# Side-chain replacements at a nanobody interface with an AlpA-family regulator

A glutamine on an exposed helix lies at the heart of the site studied here, flanked by tryptophans and glutamates. The target is an AlpA-family transcriptional regulator from Micromonospora, possibly a single domain of it, and the binder is a nanobody. All structures are predicted, and every change in binding is computed from them rather than measured.

Target sequence: MSEQGRPAEPEWTTEQVLAWLAEQGRKISRDTWHGYVSRGQAPKPARHVGRTPVWDPGAVERWHAAARRTRAS

Starting nanobody: QVQLQESGGGLVQAGGSLRLSCAASGSSSIFKLMGWYRQAPGKQREFVAISATTSVRIAGSVKGRFTISRDNAKNTVYLQMNSLEPEDTAVYYCNVLHGYRNYWGQGTQVTVSA

Backbone model:
Amino acid sequence: MSEQGRPAEPEWTTEQVLAWLAEQGRKISRDTWHGYVSRGQAPKPARHVGRTPVWDPGAVERWHAAARRTRAS
Amino acid sequence: QVQLQESGGGLVQAGGSLRLSCAASGSSSIFKLMGWYRQAPGKQREFVAISATTSVRIAGSVKGRFTISRDNAKNTVYLQMNSLEPEDTAVYYCNVLHGYRNYWGQGTQVTVSA
């Protein structure tokens, strides 16, 4: 019985978040992202699909935009 | 809206190869983040590979056997699957991230027999 996962989820997985950030010029590791999330320095997962966390894309974008404003490049 | 059309799945013996294709169409002629996930019966969907403009990410379990590539003129992403094993049996889904939206194809079945 394969009732896990829903192919139409709008939320982003960790790998999708990382790929999106890299496309914005902000390449970070999975461990770095996980650290941000655990320390409350990045958006919390919107929900879990099974045990897999997923994020709201808007929250990720807003977080990224705010981080760029406060970080010296 | 983004429309995704997958093809290339099928039945193949262990050790064989398949090439999956996914053509994307919609309001944009450029899709920067295109990739593949798969789901085997009774398992959660898992990441396979994703292509960004200047980099690719690929799951460790398939690195060295699978290659992701793209043809931007055709808005098409490819997954070349070599040295297939029965454990690669799954429905493979094309994925596109565009305009903060997550788009999924209908899936194409890949079955690898021992």
């Amino acid at each position: 019985m394969s009732e896990q996962g829903r192919p139409a989820e709008p939320e982003w997985t960790t790998e999708q978040v990382l790929a999106w950030l890299a496309e914005q010029g902000r390449k970070i590791s999975r461990d770095t992202w996980h650290g941000y999330v655990s320390r409350g320095q990045a958006p919390k997962p919107a929900r879990h699909v099974g045990r897999t966390p997923v994020w709201d894309p808007g929250a990720v974008e807003r977080w990224h935009a705010a981080a760029r404003r406060t970080r010296a490049s | 809206q983004v429309q995704l059309q997958e093809s290339g799945g099928g039945l193949v013996q262990a050790g064989g190869s398949l090439r999956l294709s996914c053509a994307a169409s919609g309001s944009s002629s450029i899709f920067k983040l295109m990739g593949w996930y798969r789901q085997a019966p009774g398992k959660q969907r898992e990441f396979v590979a994703i292509s960004a403009t200047t980099s690719v990410r690929i799951a460790g379990s398939v690195k060295g056997r699978f290659t992701i590539s793209r043809d931007n003129a055709k808005n098409t992403v490819y997954l070349q699957m070599n040295s297939l094993e029965p454990e690669d049996t799954a429905v493979y889904y094309c994925n596109v991230l565009h305009g903060y939206r997550n788009y999924w194809g209908q899936g194409t079945q890949v079955t690898v027999s021992a």

Numbering runs sequentially along each chain and follows no antibody scheme. The central glutamine, target Q16, takes hydrogen bonds from binder N95 and N102 in CDR3. CDR1 and CDR2 cover the same helix around target A19 and E23, while framework residues meet the N-terminal loop around target P7. Each step modifies the best design so far, and replacements always refer to the binder.

## CDR3 and the central helix

In terms of predicted binding, Y100G + R101L + N102K is a large step backward from the starting design. The variant cannot be placed reliably on the target. In this CDR3 stretch, Y100 originally rests against target W20 and E61, R101 has no lasting contact, and N102 hydrogen-bonds to Q16 and the backbone of E9 and E11. Glycine removes the ring and lysine cannot reproduce an amide's bonding pattern, so either could contribute.

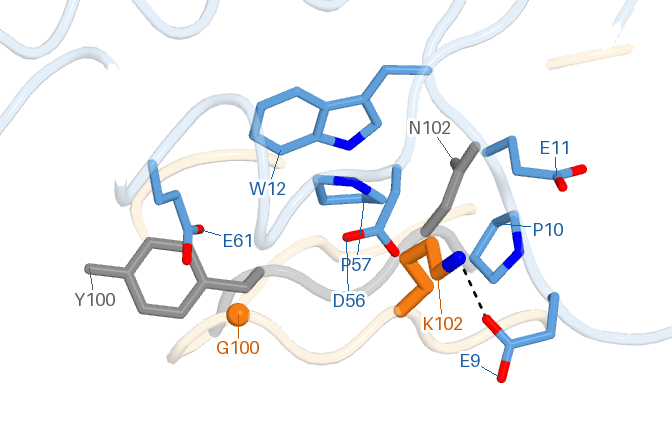
N102K and Y100G near target E9, E11, W12 and E61, with old side chains gray, new ones orange and target residues blue. The close-ups each come from a single predicted structure, whose polar contacts are dashed; the text follows the consensus of the predictions, so the two can differ.

A52K + R57K + L97V: predicted binding deteriorates sharply, and no dependable complex emerges. Beforehand, in CDR2, A52 grazes target E23 and R57 forms a salt bridge with E15, while L97 in CDR3 lies against W12 and Q16. Lysine may crowd position 52, and valine may be too short at 97.

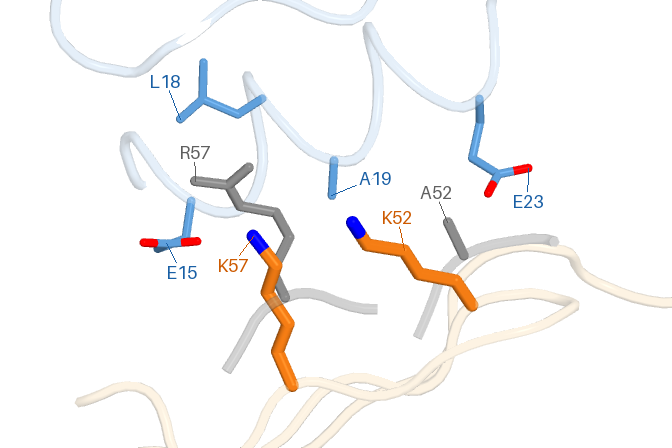
R57K and A52K beside target E15, L18, A19 and E23.

For the K32L + I50V + L97S variant, we would expect much weaker binding than the starting design's. Its position is uncertain. The original K32 in CDR1 touches target E23, and I50 in CDR2 covers A19. Shortening both I50 and L97 plausibly leaves too little nonpolar surface against the helix.

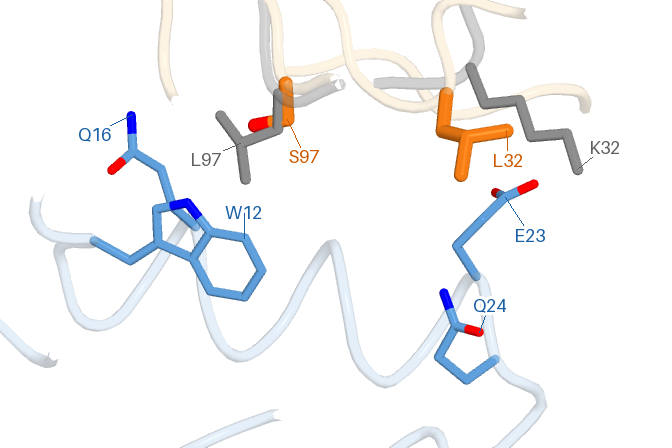
K32L and L97S, laid onto the earlier pose, with target W12, Q16 and E23.

For R57Y + N102R, the prediction is that binding is far down. Again no trustworthy arrangement is found. Tyrosine gives up the charge that pairs with target E15, and arginine is much longer than the asparagine that links Q16 to the neighboring loop. The two effects cannot be separated.

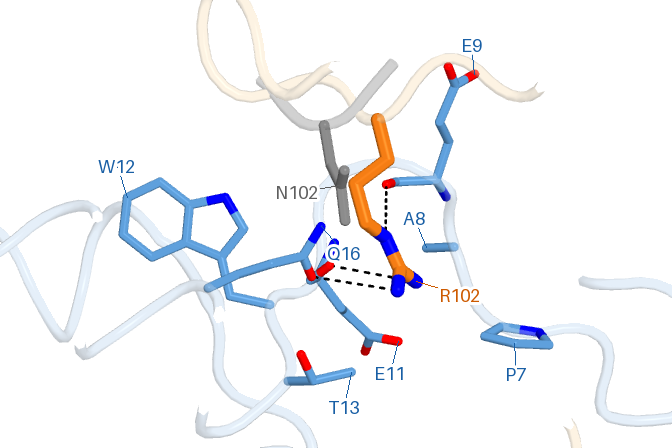
N102R among target E9, E11, W12 and Q16.

## The helix face around A19 and W20

One would expect the L33Y + I50L variant to bind more weakly than the starting design. L33 in CDR1 touches target A19, W20 and E23, whereas tyrosine gains a hydrogen bond to E23 but loses W20. Residue 50 moves from A19 to E15 and Q16. The whole binder shifts, making some new contacts but separating K32 from target E23 and R45 from target P7. The new shapes seem to fit this face less well.

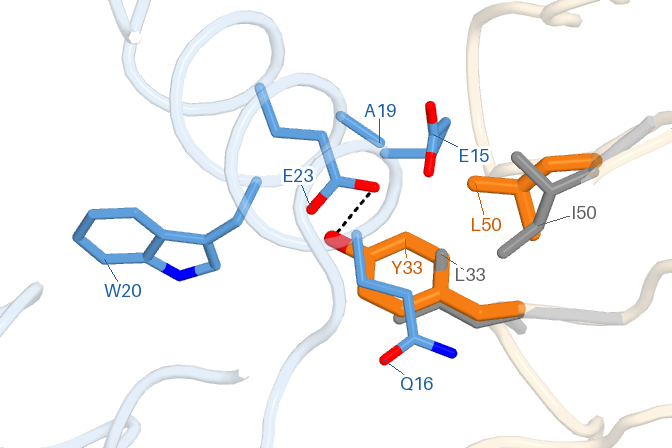
L33Y and I50L with target E15, Q16, A19, W20 and E23, the old binder laid onto the new pose.

In terms of predicted binding, A52T + Y100I is neither a gain nor a loss. Threonine reaches target A19, and neighboring T53 settles against E23. Isoleucine gives up the tyrosine's contacts with W20 and E61 for one with P57 and a backbone hydrogen bond to W12. These changes may offset each other, and the starting design is retained.

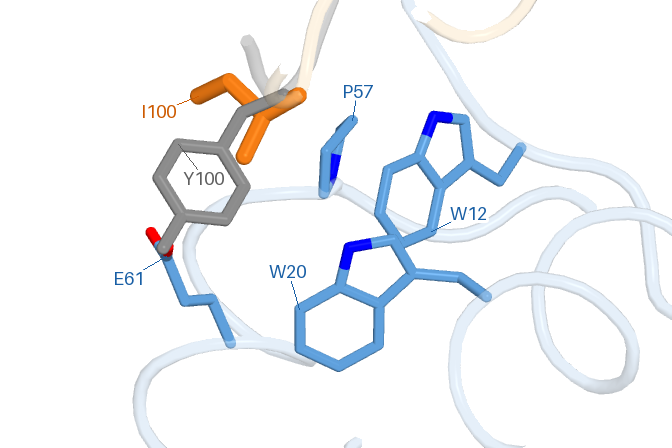
Y100I with target W12, W20, P57 and E61.

K32Y + I50E + L97Y: modelled binding falls steeply, with no reliable placement. Glutamate puts a charge where I50 covers target A19, close to the acidic E15. The tyrosines add rings at the E23 contact and beside W12 and Q16. Repulsion and crowding are both plausible.

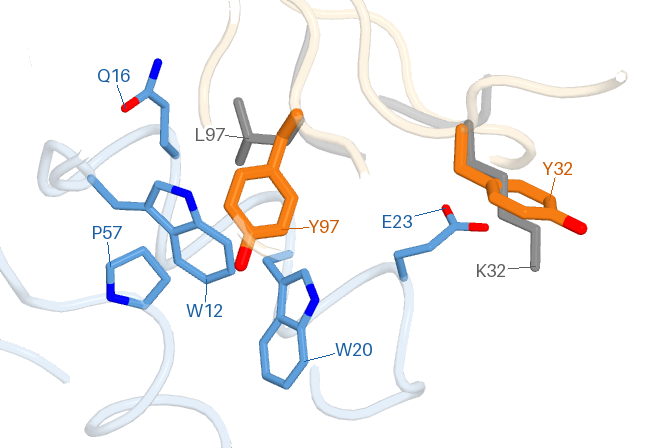
K32Y and L97Y, laid onto the earlier pose, near target W12, Q16, W20 and E23.

For the K32R + T53N + Y100R variant, we would expect weaker binding than the starting design's. R32 only brushes target E23, and N53 keeps the backbone hydrogen bond to E23 but loses the one from the threonine side chain. R100 forms a salt bridge with E61 and touches P57 but leaves W20. Contacts with target P7 and P10 also lapse, and the new charge pair apparently does not make up for these losses.

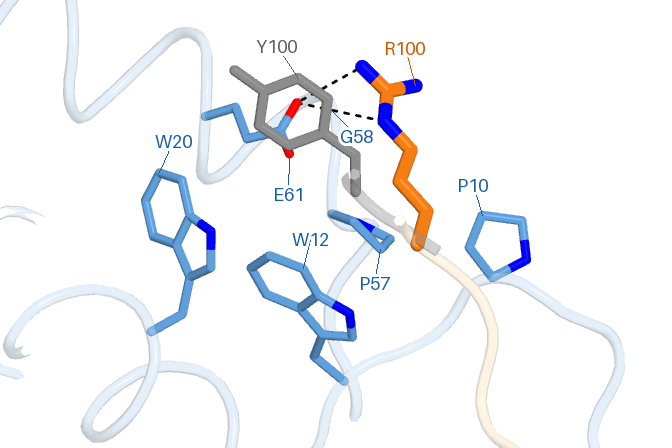
Y100R with target W12, W20, P57 and E61.

For L33I + S55V, the prediction is that binding is up. I33 keeps the leucine's contacts with target A19, W20 and E23. In CDR2, S55 has no stable partner, whereas valine lies against A22 and K27. This added nonpolar contact is a likely contributor, although the pair is not tested separately and binder Y37 loses some contact with Q16. Both replacements are carried forward.

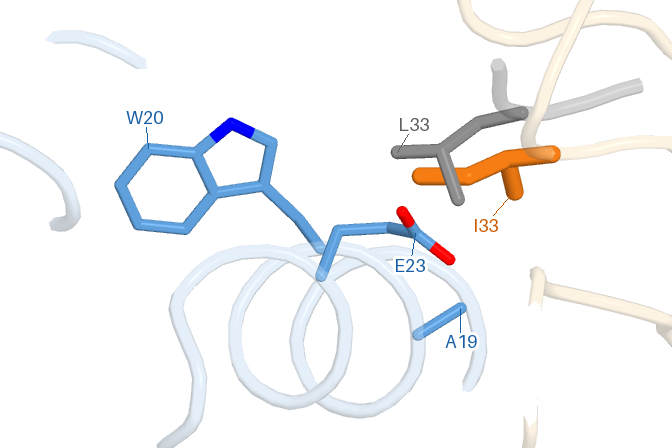
L33I against target A19, W20 and E23.

## The W12 surface and the CDR2 edge

One would expect the L97I variant to bind more tightly than the best design so far. Isoleucine meets the same target residues, W12 and Q16, while binder Y37 regains its contact with Q16 and binder Q44 reaches G50. As the only replacement, it accounts for the gain, perhaps because branching nearer the backbone seats CDR3 better. It is kept.

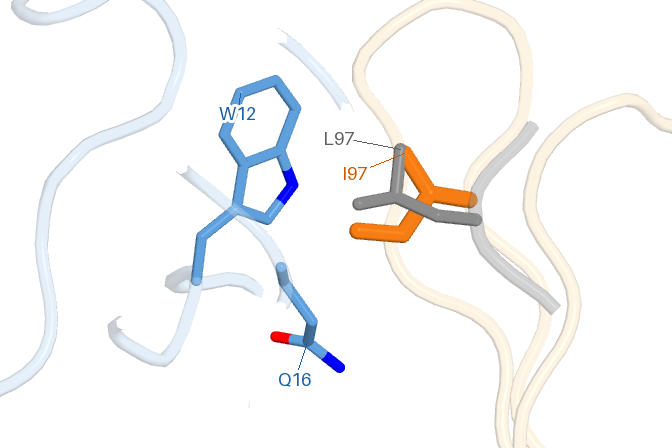
L97I against target W12 and Q16.

In terms of predicted binding, A52T + R57D + Y100L is an improvement over the best design so far. T52 adds target A19 to the alanine's contact with E23. Reversing the charge at 57 exchanges a salt bridge with E15 for one with R30. L100 retains W20 and E61 and adds W12, suggesting that leucine suits the space between the tryptophans. All three are carried forward, with individual contributions unresolved.

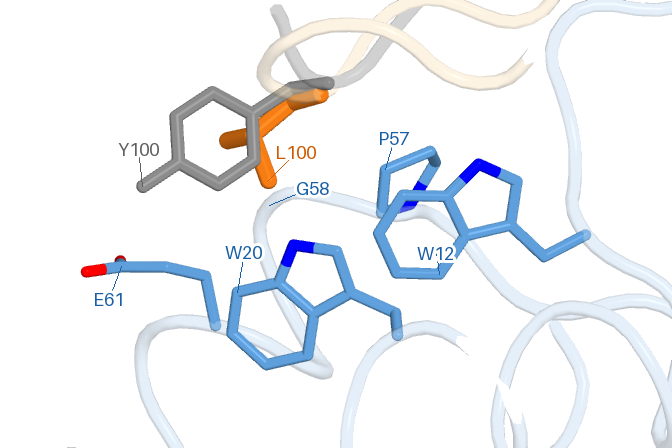
Y100L with target W12, W20 and E61.

T52G + N95P + L100A: computed binding deteriorates greatly, and the complex is no longer well defined. Glycine removes the side chain touching target A19 and E23, and alanine removes most of the one between the tryptophans. Proline cannot supply the N95 hydrogen bond to Q16 and may also distort the base of CDR3.

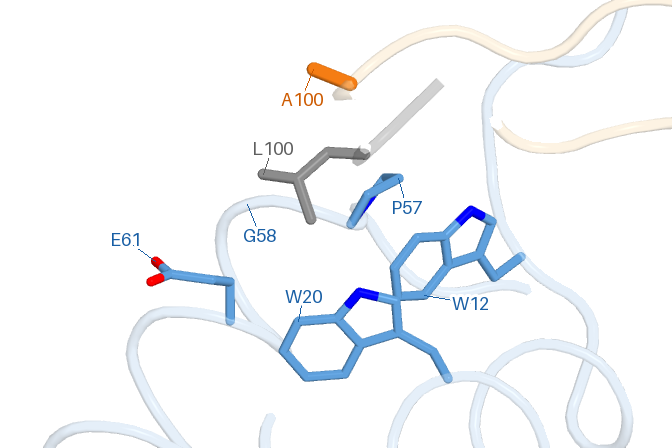
L100A, laid onto the earlier pose, with target W12, W20 and E61.

For the K32H + I97L + L100F variant, we would expect far weaker binding than that of the best design so far. No convincing pose is obtained. I97L undoes an earlier gain, and histidine shortens the reach toward target E23. Phenylalanine may fit less well between W12 and W20, but earlier designs accommodate both L97 and a ring at 100, so the old contacts do not explain a loss this large.

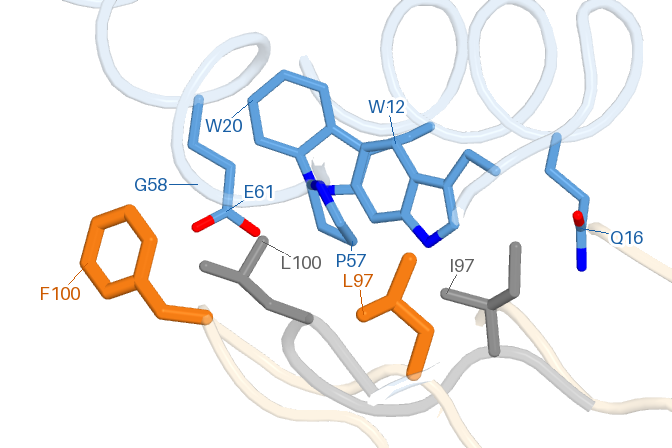
L100F and I97L near target W12, Q16, W20 and E61.

## The surroundings of Q16 and E23

For I50T + I97P + N102K, the prediction is that binding is far down. The binder finds no dependable position. All three original residues contact target Q16. Threonine makes position 50 smaller and more polar, proline constrains CDR3, and lysine displaces the amide linking Q16 to the backbone of E9 and E11.

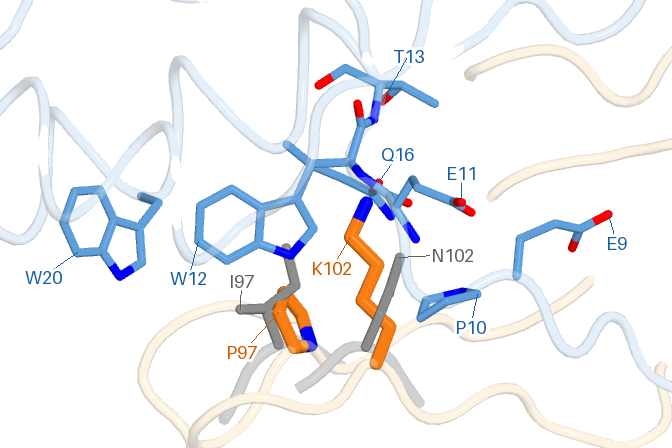
N102K and I97P, laid onto the earlier pose, with target E9, E11, W12 and Q16.

One would expect the I33W + D57T variant to bind much more weakly than the best design so far. W33 keeps target A19, W20 and E23 and adds a hydrogen bond to the A19 backbone, and binder T54 gains bonds to E23. However, T57 loses the R30 salt bridge and finds no steady partner. Binder K32 leaves E23, and Y37 and I50 lose close contact with Q16, which suggests that the large ring unseats its neighbors.

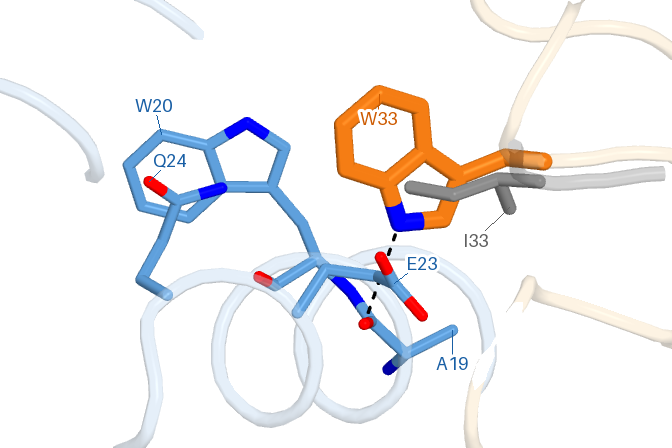
I33W with target A19, W20 and E23.

In terms of predicted binding, D57N + L100A + N102S is a large step backward. N57 trades the salt bridge with target R30 for a hydrogen bond to E15. A100 touches E61 but neither tryptophan, and S102 loses the asparagine's hydrogen bonds. Binder R45, Y93 and W104 also lift off target P7, so the framework contact may depend on a well-anchored CDR3.

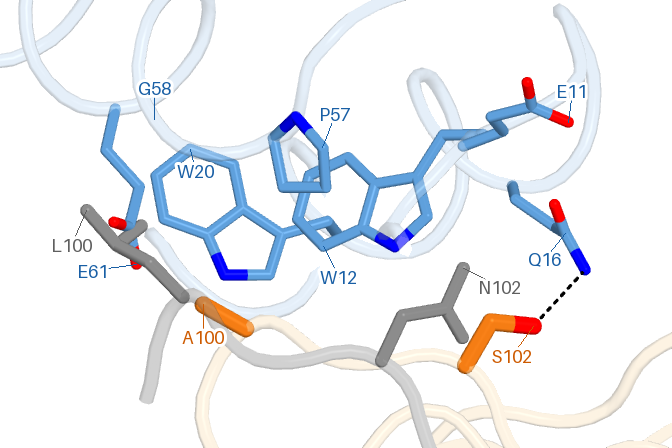
N102S and L100A with target E11, W12, Q16, W20 and E61.

## The resulting interface

The best design overall carries L33I + A52T + S55V + R57D + L97I + Y100L. It is predicted to bind far better than the starting design, and its interface is modelled with confidence.

Final nanobody: QVQLQESGGGLVQAGGSLRLSCAASGSSSIFKIMGWYRQAPGKQREFVAISTTTVVDIAGSVKGRFTISRDNAKNTVYLQMNSLEPEDTAVYYCNVIHGLRNYWGQGTQVTVSA

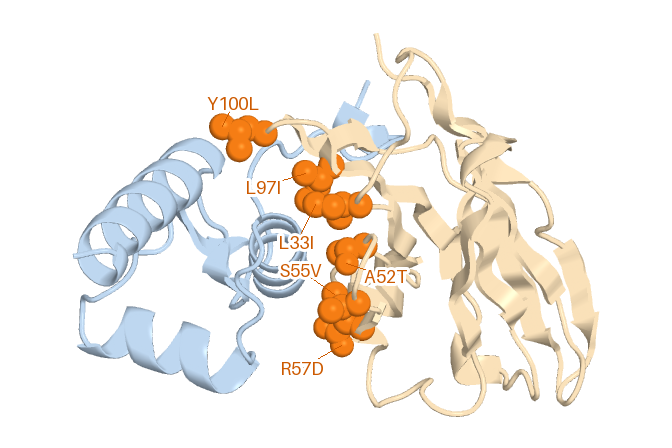
The whole final complex, with the target pale blue, the binder pale orange and side chains that differ from the start as orange spheres.

The predictions favor medium-sized aliphatic side chains along the target's helix: binder I33 over A19 and W20, I50 over Q16 and A19, I97 against W12 and Q16, and L100 between the tryptophans. Only the preference for isoleucine over leucine at 97 is isolated. In CDR2, the favored combination has threonines at 52 and 53 beside target E23, valine at 55 against A22 and K27, and aspartate at 57 facing R30.

The predictions also favor keeping binder N95 and N102 as hydrogen-bonding partners of target Q16, K32 beside E23, and the framework residues R45, Y93 and W104 around P7. They disfavor every variant that replaces N102, puts an aromatic ring at 33, alters I50, introduces proline into CDR3 or cuts residue 100 to alanine or glycine, although each of these changes comes with others. An added hydrogen bond or salt bridge appears to be a poor exchange when it costs close packing elsewhere on this surface.